Target, the phosphocarrier protein HPr from Bacillota: MTQRTVTIKTSLDARQAAYFVQTASKFNSEIQVSVEDKKINAKSIMGTIALNMKEGQTATIFADGADEALAVEELAAVLC

Starting nanobody: EVQLVESGGGLVQAGGSLRLSCVASGITLGNGLLAWYRQPPGNERDWVATIQGSETLYADSVKGRFTVSRDNAKNTLYLQMNSLEPEDTATYYCWDYRYDIWGQGTLVTVSS

Modelled complex:
Amino acid sequence: MTQRTVTIKTSLDARQAAYFVQTASKFNSEIQVSVEDKKINAKSIMGTIALNMKEGQTATIFADGADEALAVEELAAVLC
Amino acid sequence: EVQLVESGGGLVQAGGSLRLSCVASGITLGNGLLAWYRQPPGNERDWVATIQGSETLYADSVKGRFTVSRDNAKNTLYLQMNSLEPEDTATYYCWDYRYDIWGQGTLVTVSS
């Protein structure tokens, strides 16, 4: 399992949430994102929207699988 | 032409209720992912509620007061808003994930 914490650079609108989910879905790893103690499956568009990610918040990305290191790197890049 | 049209907004006193409607044309809502957002005066658009199939999620600020639902026979998404507070004053928008389209918005004003 690998994790990475980032500060969200730009509030995620619906289009950006969809892109985040599409990016997460490229990986075989199980992926979760946590913001303000809410933790959701990064491959779920409903969960990602419900995080309501805002500029300046801190997000932690968790990945567990063969491609976990690349997954956290790429998803961190989407958020910051 | 694909459109979402919100209606049901208006002026209401604190503690009151309103039901918003979002009617789709040119597309069928089906079991797809739909959401309500709101934009308070002078602020950015903020998430309110999401529905996909029978699953619903709500922002903490509206949980227990607002209910999102869908009537596929009428191709309409609803937002039932109860126990309204002045902080709920905003223009309310519906959004369709598949087509990335928004309605024009319907204004809700909650007076004390």

The site was a largely helical face of HPr, with hydrophobic A14, A18, I45, M46, I49 and A50 bordered by polar R15, K38, N52 and K54. In the starting nanobody, L33 of CDR1 and T50, Q52, E55 and L57 of CDR2 gathered around the target's M46. CDR3 reached toward A14, R15 and A18, while framework D46 and W47 met the side bearing N52. Numbering is sequential along each chain, not by an antibody scheme.

All structures and binding effects here were computed, and none was measured. Each candidate was built on and compared with the best design so far, called the reference.

## Candidate 1

Q52->E + D100->Q was expected to give a stronger binder. In CDR2, E52 packed on the target's M46 as glutamine had. In CDR3, D100 had packed against the target's R15 and formed a salt bridge with it, whereas neutral Q100 only grazed R15, A18 and Q22. The salt bridge from binder D60 to target K38 also disappeared. These contacts did not explain the gain, but both mutations were carried into the new reference.

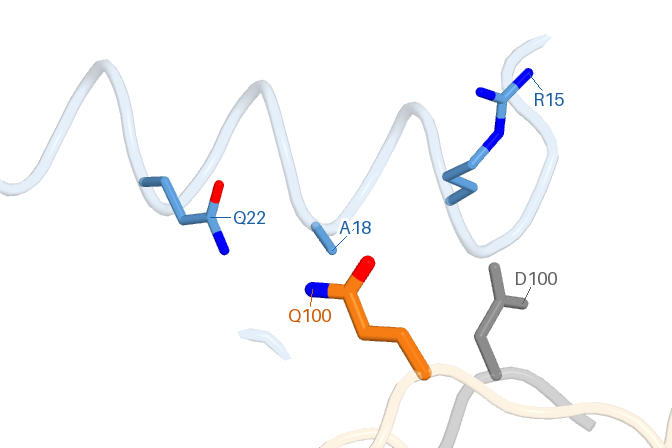
D100->Q beside target R15, A18 and Q22, with the old side chain gray, the new one orange and target residues blue. Only one of the repeated predictions is pictured each time, with dashes for its possible hydrogen bonds; the discussion ignores those that don't recur across predictions.

## Candidate 2

With T56->I + Y97->F, predicted binding was weaker. In CDR3, F97 kept the tyrosine's packing on target A18 and I45, while in CDR2, I56 lost the threonine's faint touch on M46. Removing a hydroxyl at either position may have mattered, but the two effects could not be separated.

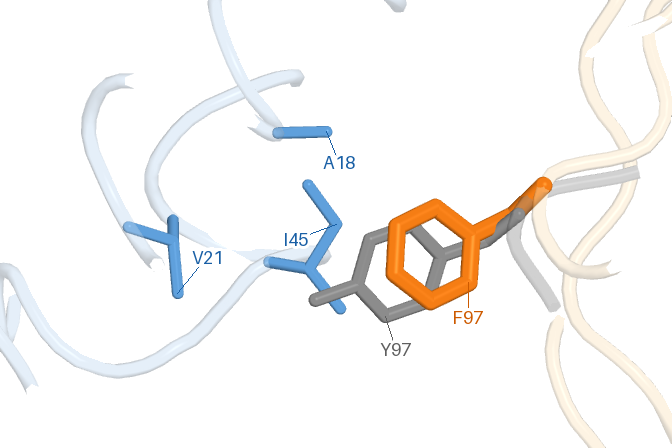
Y97->F near target A18, V21 and I45.

## Candidate 3

L33->F + Y97->R was expected to hurt greatly, and the complex could not be modelled with confidence. Binder L33 had packed on target I45 and M46, and Y97 on A18 and I45. A bulky ring and a positive charge may have been too much for this shared hydrophobic patch.

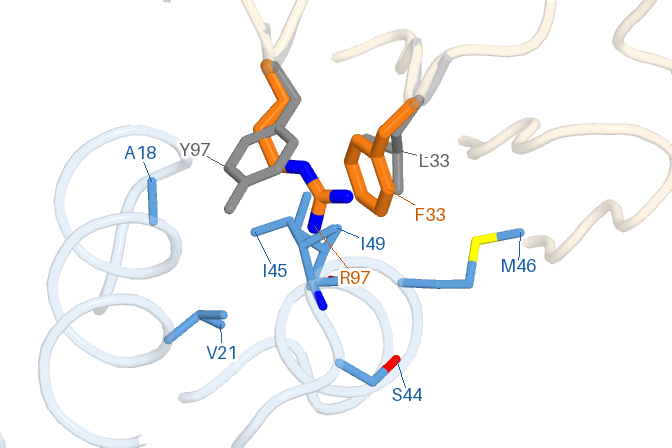
Y97->R and L33->F laid onto the reference's pose, near target A18, I45, M46 and I49.

## Candidate 4

S54->G + Q100->N made predicted binding much weaker. Binder position 54 in CDR2 had no lasting contact before or after, and N100 packed on target R15 more closely than glutamine had. The contacts left the loss unexplained, though glycine may have loosened CDR2.

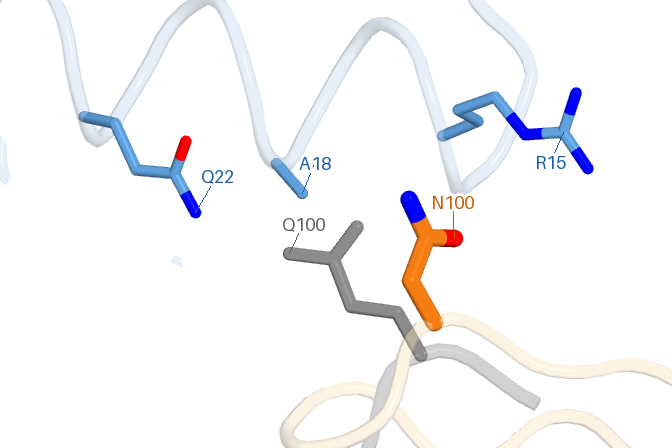
Q100->N beside target R15, A18 and Q22.

## Candidate 5

The candidate with L33->Y + Y97->F was expected to be a much weaker binder, and its placement was uncertain. F97 had kept its packing in candidate 2, so suspicion fell on the tyrosine, which may have been too large for the leucine's place against target I45 and M46.

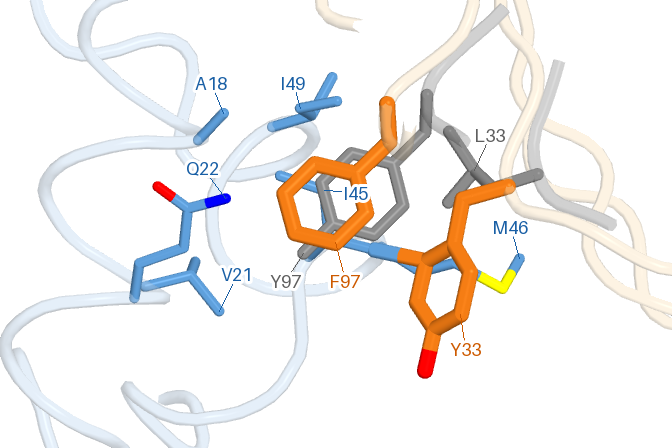
Y97->F and L33->Y near target A18, I45, M46 and I49.

## Candidate 6

Predicted binding was much weaker after E52->M + E55->L, with no reliable binding geometry. Both CDR2 glutamates had packed on the target's M46. Hydrophobic replacements might seem to suit methionine, but glutamate can pack with its carbon stem while keeping its charged tip in water, which may have suited this edge.

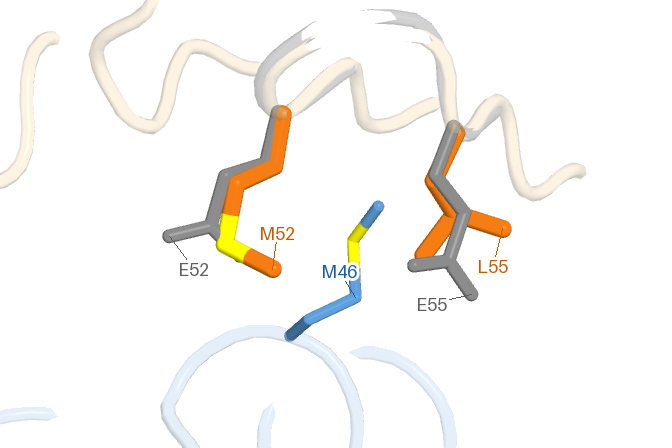
E52->M and E55->L laid onto the reference's pose, beside target M46.

## Candidate 7

E52->D + E55->L was also expected to hurt greatly and gave no dependable model. Keeping a negative charge at binder position 52, on a shorter side chain, did not rescue the design. E55->L, shared with candidate 6, was a plausible cause, although both former contacts with target M46 had again been altered.

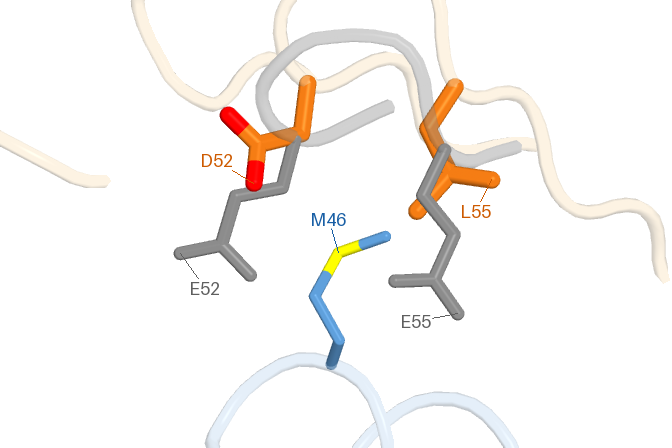
E52->D and E55->L beside target M46.

## Candidate 8

For E55->M + L57->F, predicted binding was much weaker and the nanobody's position unresolved. Both original residues had lain against target M46. Another hydrophobic replacement for E55 may have been unsuitable, or the ring at 57 may have crowded the methionine.

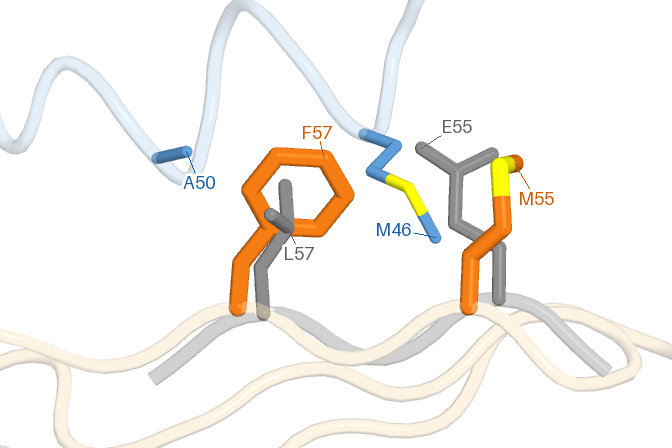
L57->F and E55->M near target M46 and A50.

## Candidate 9

L33->I + Q100->E was expected to yield a weaker binder. I33 still packed on target I45 but lost M46, perhaps because isoleucine branches closer to the backbone. E100 replaced the glutamine's glancing contacts with a hydrogen bond to target Q22, which did not put the pair ahead.

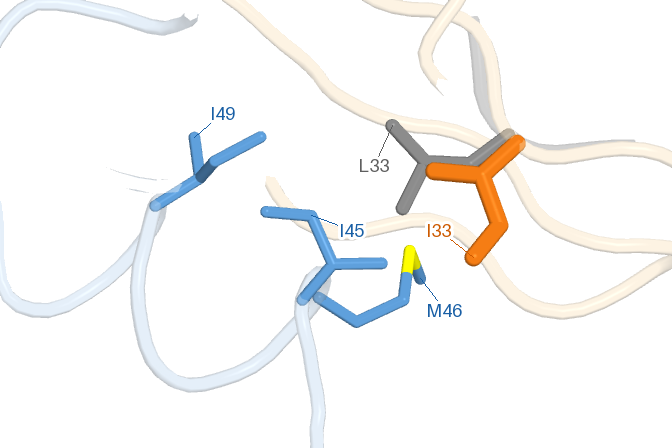
L33->I near target I45, M46 and I49.

## Candidate 10

Y97->E + R98->K left predicted binding much weaker, without a trustworthy arrangement of the two proteins. Binder R98 had made no steady contact, whereas Y97 had covered target A18 and I45. Putting a carboxylate on that nonpolar surface was the likelier problem.

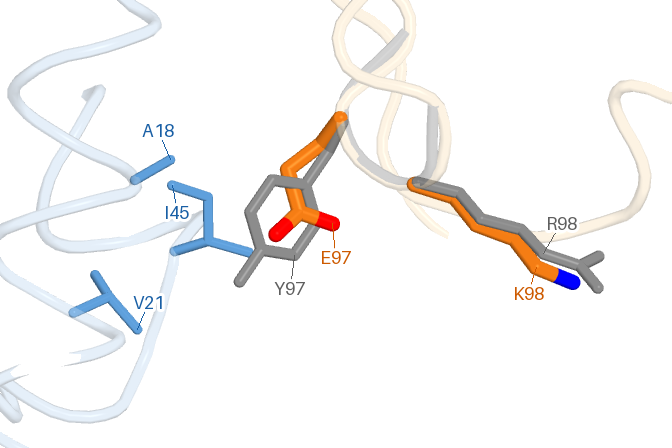
Y97->E and R98->K laid onto the reference's pose, near target A18, V21 and I45.

## Candidate 11

R98->K + Q100->N was expected to hurt greatly. K98, like the arginine, made no steady contact, and N100 only brushed target R15, no longer reaching A18 or Q22. These small changes did not account for so large a loss, though Q100->N had also appeared in candidate 4.

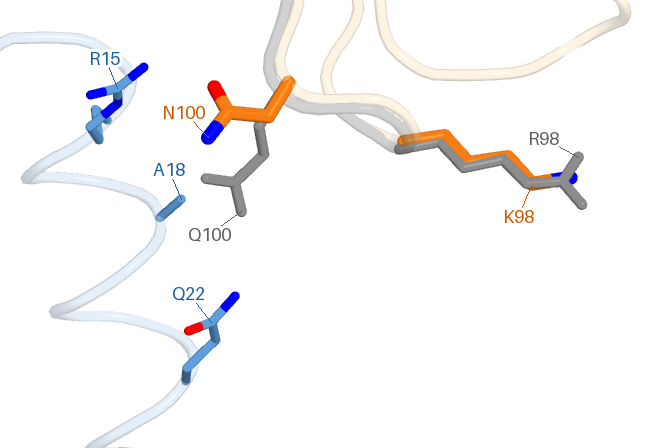
Q100->N and R98->K with target R15, A18 and Q22.

## Candidate 12

With T50->Q + W95->V, the nanobody was expected to be a much weaker binder and could not be placed reliably. T50 had packed on target M46, and W95 of CDR3 on A14. Valine may have left a cavity where the tryptophan had been, while the longer glutamine may have crowded M46.

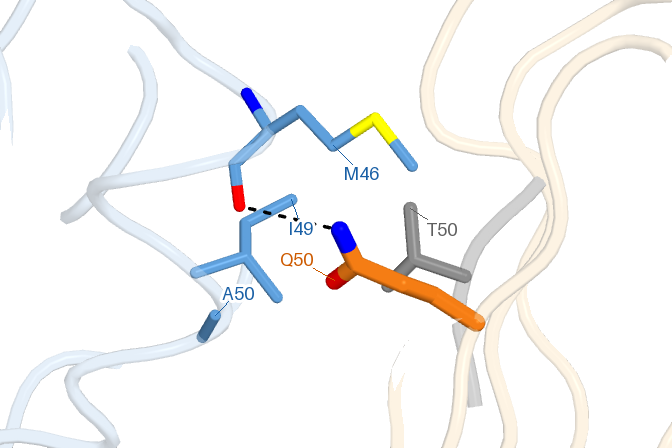
T50->Q near target M46, I49 and A50.

## Candidate 13

Predicted binding was much weaker with L57->Y + Y97->A, and no convincing complex emerged. Alanine removed the ring that had covered target A18 and I45, while tyrosine added bulk where leucine had met M46. Either could have spoiled the fit.

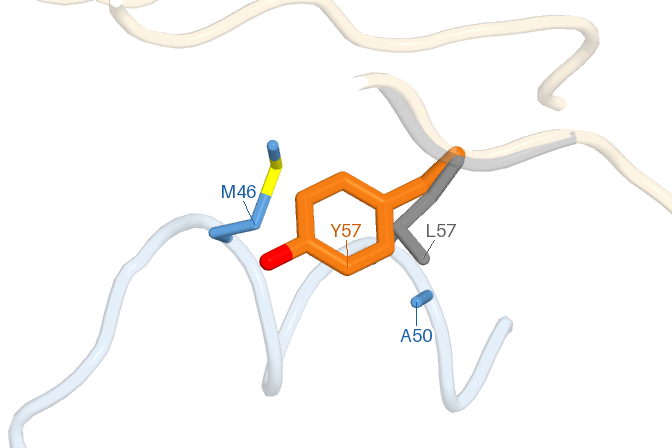
L57->Y laid onto the reference's pose, near target M46 and A50.

## Candidate 14

Y97->N + Q100->N was expected to give a much weaker binder. N100 packed on target R15 and hydrogen-bonded to it, including through backbone, but N97 made only marginal contact with A18 and I45. The new polar contacts apparently could not make up for the lost ring packing.

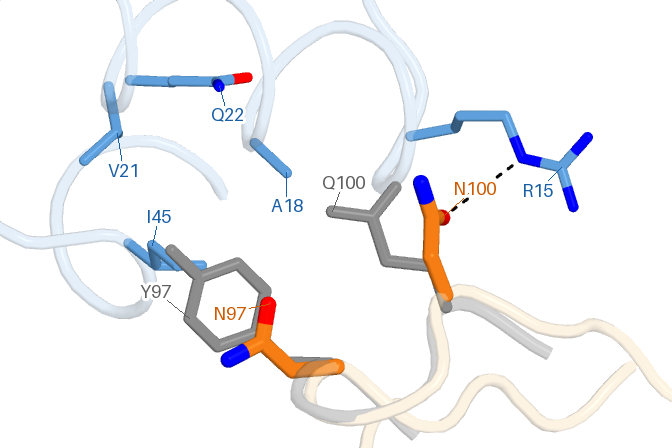
Y97->N and Q100->N near target R15, A18, Q22 and I45.

## Candidate 15

T56->I + W95->Y was expected to hurt greatly, leaving the binding mode in doubt. T56 had only skimmed target M46, while W95 had packed on A14. Candidate 2 had carried T56->I with a smaller loss, suggesting that tyrosine was a poor substitute for the larger tryptophan.

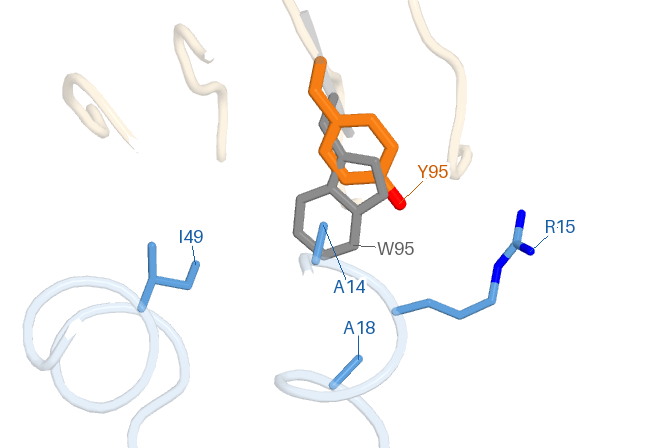
W95->Y near target A14, R15, A18 and I49.

## Candidate 16

Y97->H + R98->K made predicted binding much stronger. H97 kept the packing on target A18 and I45, and K98 still had no steady contact. Elsewhere, binder Y37 gained packing on target D13, W95 gained packing on R15, and Q100 formed a backbone hydrogen bond with R15.

The smaller ring may have let neighbouring residues settle closer. Candidate 10 differed only in having glutamate at 97, so that position clearly mattered, although a contribution from K98 remained possible. Both mutations were carried into the new reference.

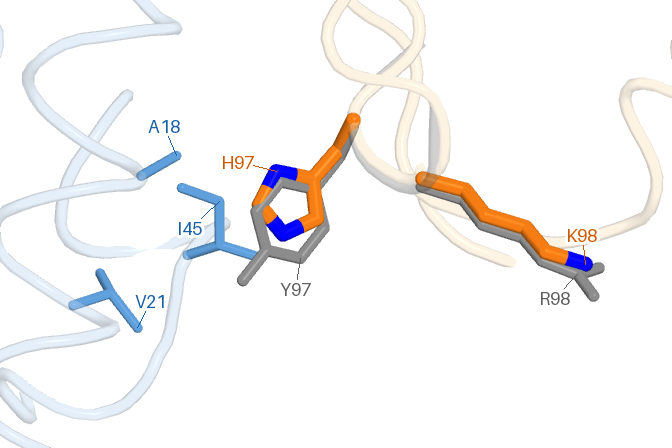
Y97->H and R98->K with target A18, V21 and I45.

## Candidate 17

The L33->G + L57->F variant was expected to be a much weaker binder, and its modelled position was unreliable. Both leucines had packed on target M46, and L33 on I45 too. Glycine removed one side chain altogether, while phenylalanine may have overfilled the other's place.

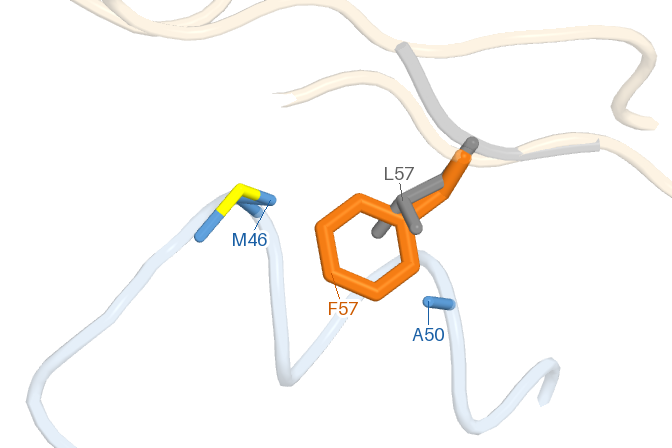
L57->F near target M46 and A50.

## Candidate 18

L57->V + Q100->M left predicted binding about the same. The smaller V57 still packed on target M46, and M100 traded the backbone hydrogen bond with R15 for packing on A18. Both mutations may have been tolerated, or their effects may have cancelled. The reference was kept.

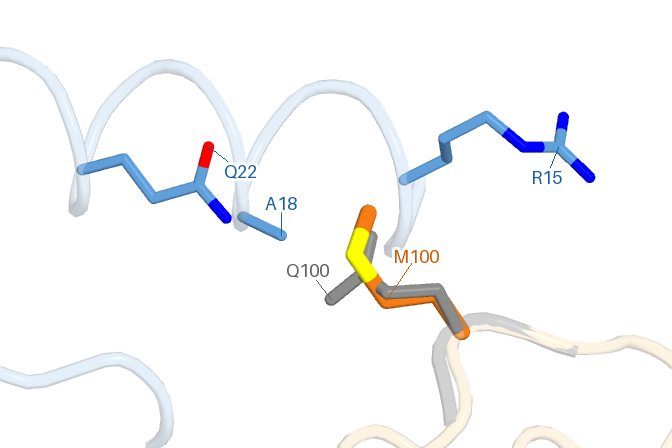
Q100->M beside target R15, A18 and Q22.

## What the predictions favored

The best design was candidate 16, carrying Q52->E + Y97->H + R98->K + D100->Q. Its interface was modelled with confidence, and its predicted binding was much stronger than that of the starting nanobody.

Final sequence: EVQLVESGGGLVQAGGSLRLSCVASGITLGNGLLAWYRQPPGNERDWVATIEGSETLYADSVKGRFTVSRDNAKNTLYLQMNSLEPEDTATYYCWDHKYQIWGQGTLVTVSS

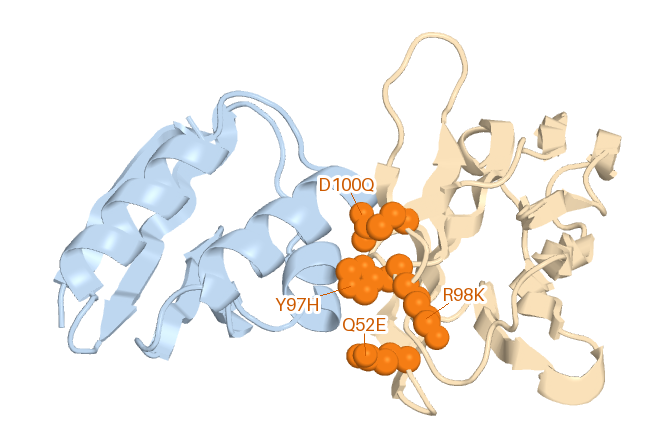
The final complex, with the target pale blue, the binder pale orange and side chains that differ from the start as orange spheres.

The predictions favored surrounding the target's M46 with modestly sized side chains: leucine at binder position 33, threonine at 50, glutamates at 52 and 55, and leucine or possibly valine at 57. Over target A18 and I45 they favored a ring at 97, best of all histidine paired with K98, and against A14 and R15, tryptophan at 95. Position 100 needed no salt bridge, and glutamine or possibly methionine served.

Framework residues completed the modelled interface, though none was varied. Binder Y37 and W102 packed on target D13 and A14, and W47 on I49, A50 and N52. Binder E44 and D46 formed salt bridges with target K54 and hydrogen bonds with S11 and N52, respectively.

The predictions disfavored aromatic rings at binder positions 33 and 57, hydrophobic residues at 55, smaller residues at 95, charged or small ringless residues at 97, and asparagine at 100. Because mutations always came in pairs, these cautions are inferences from recurring patterns.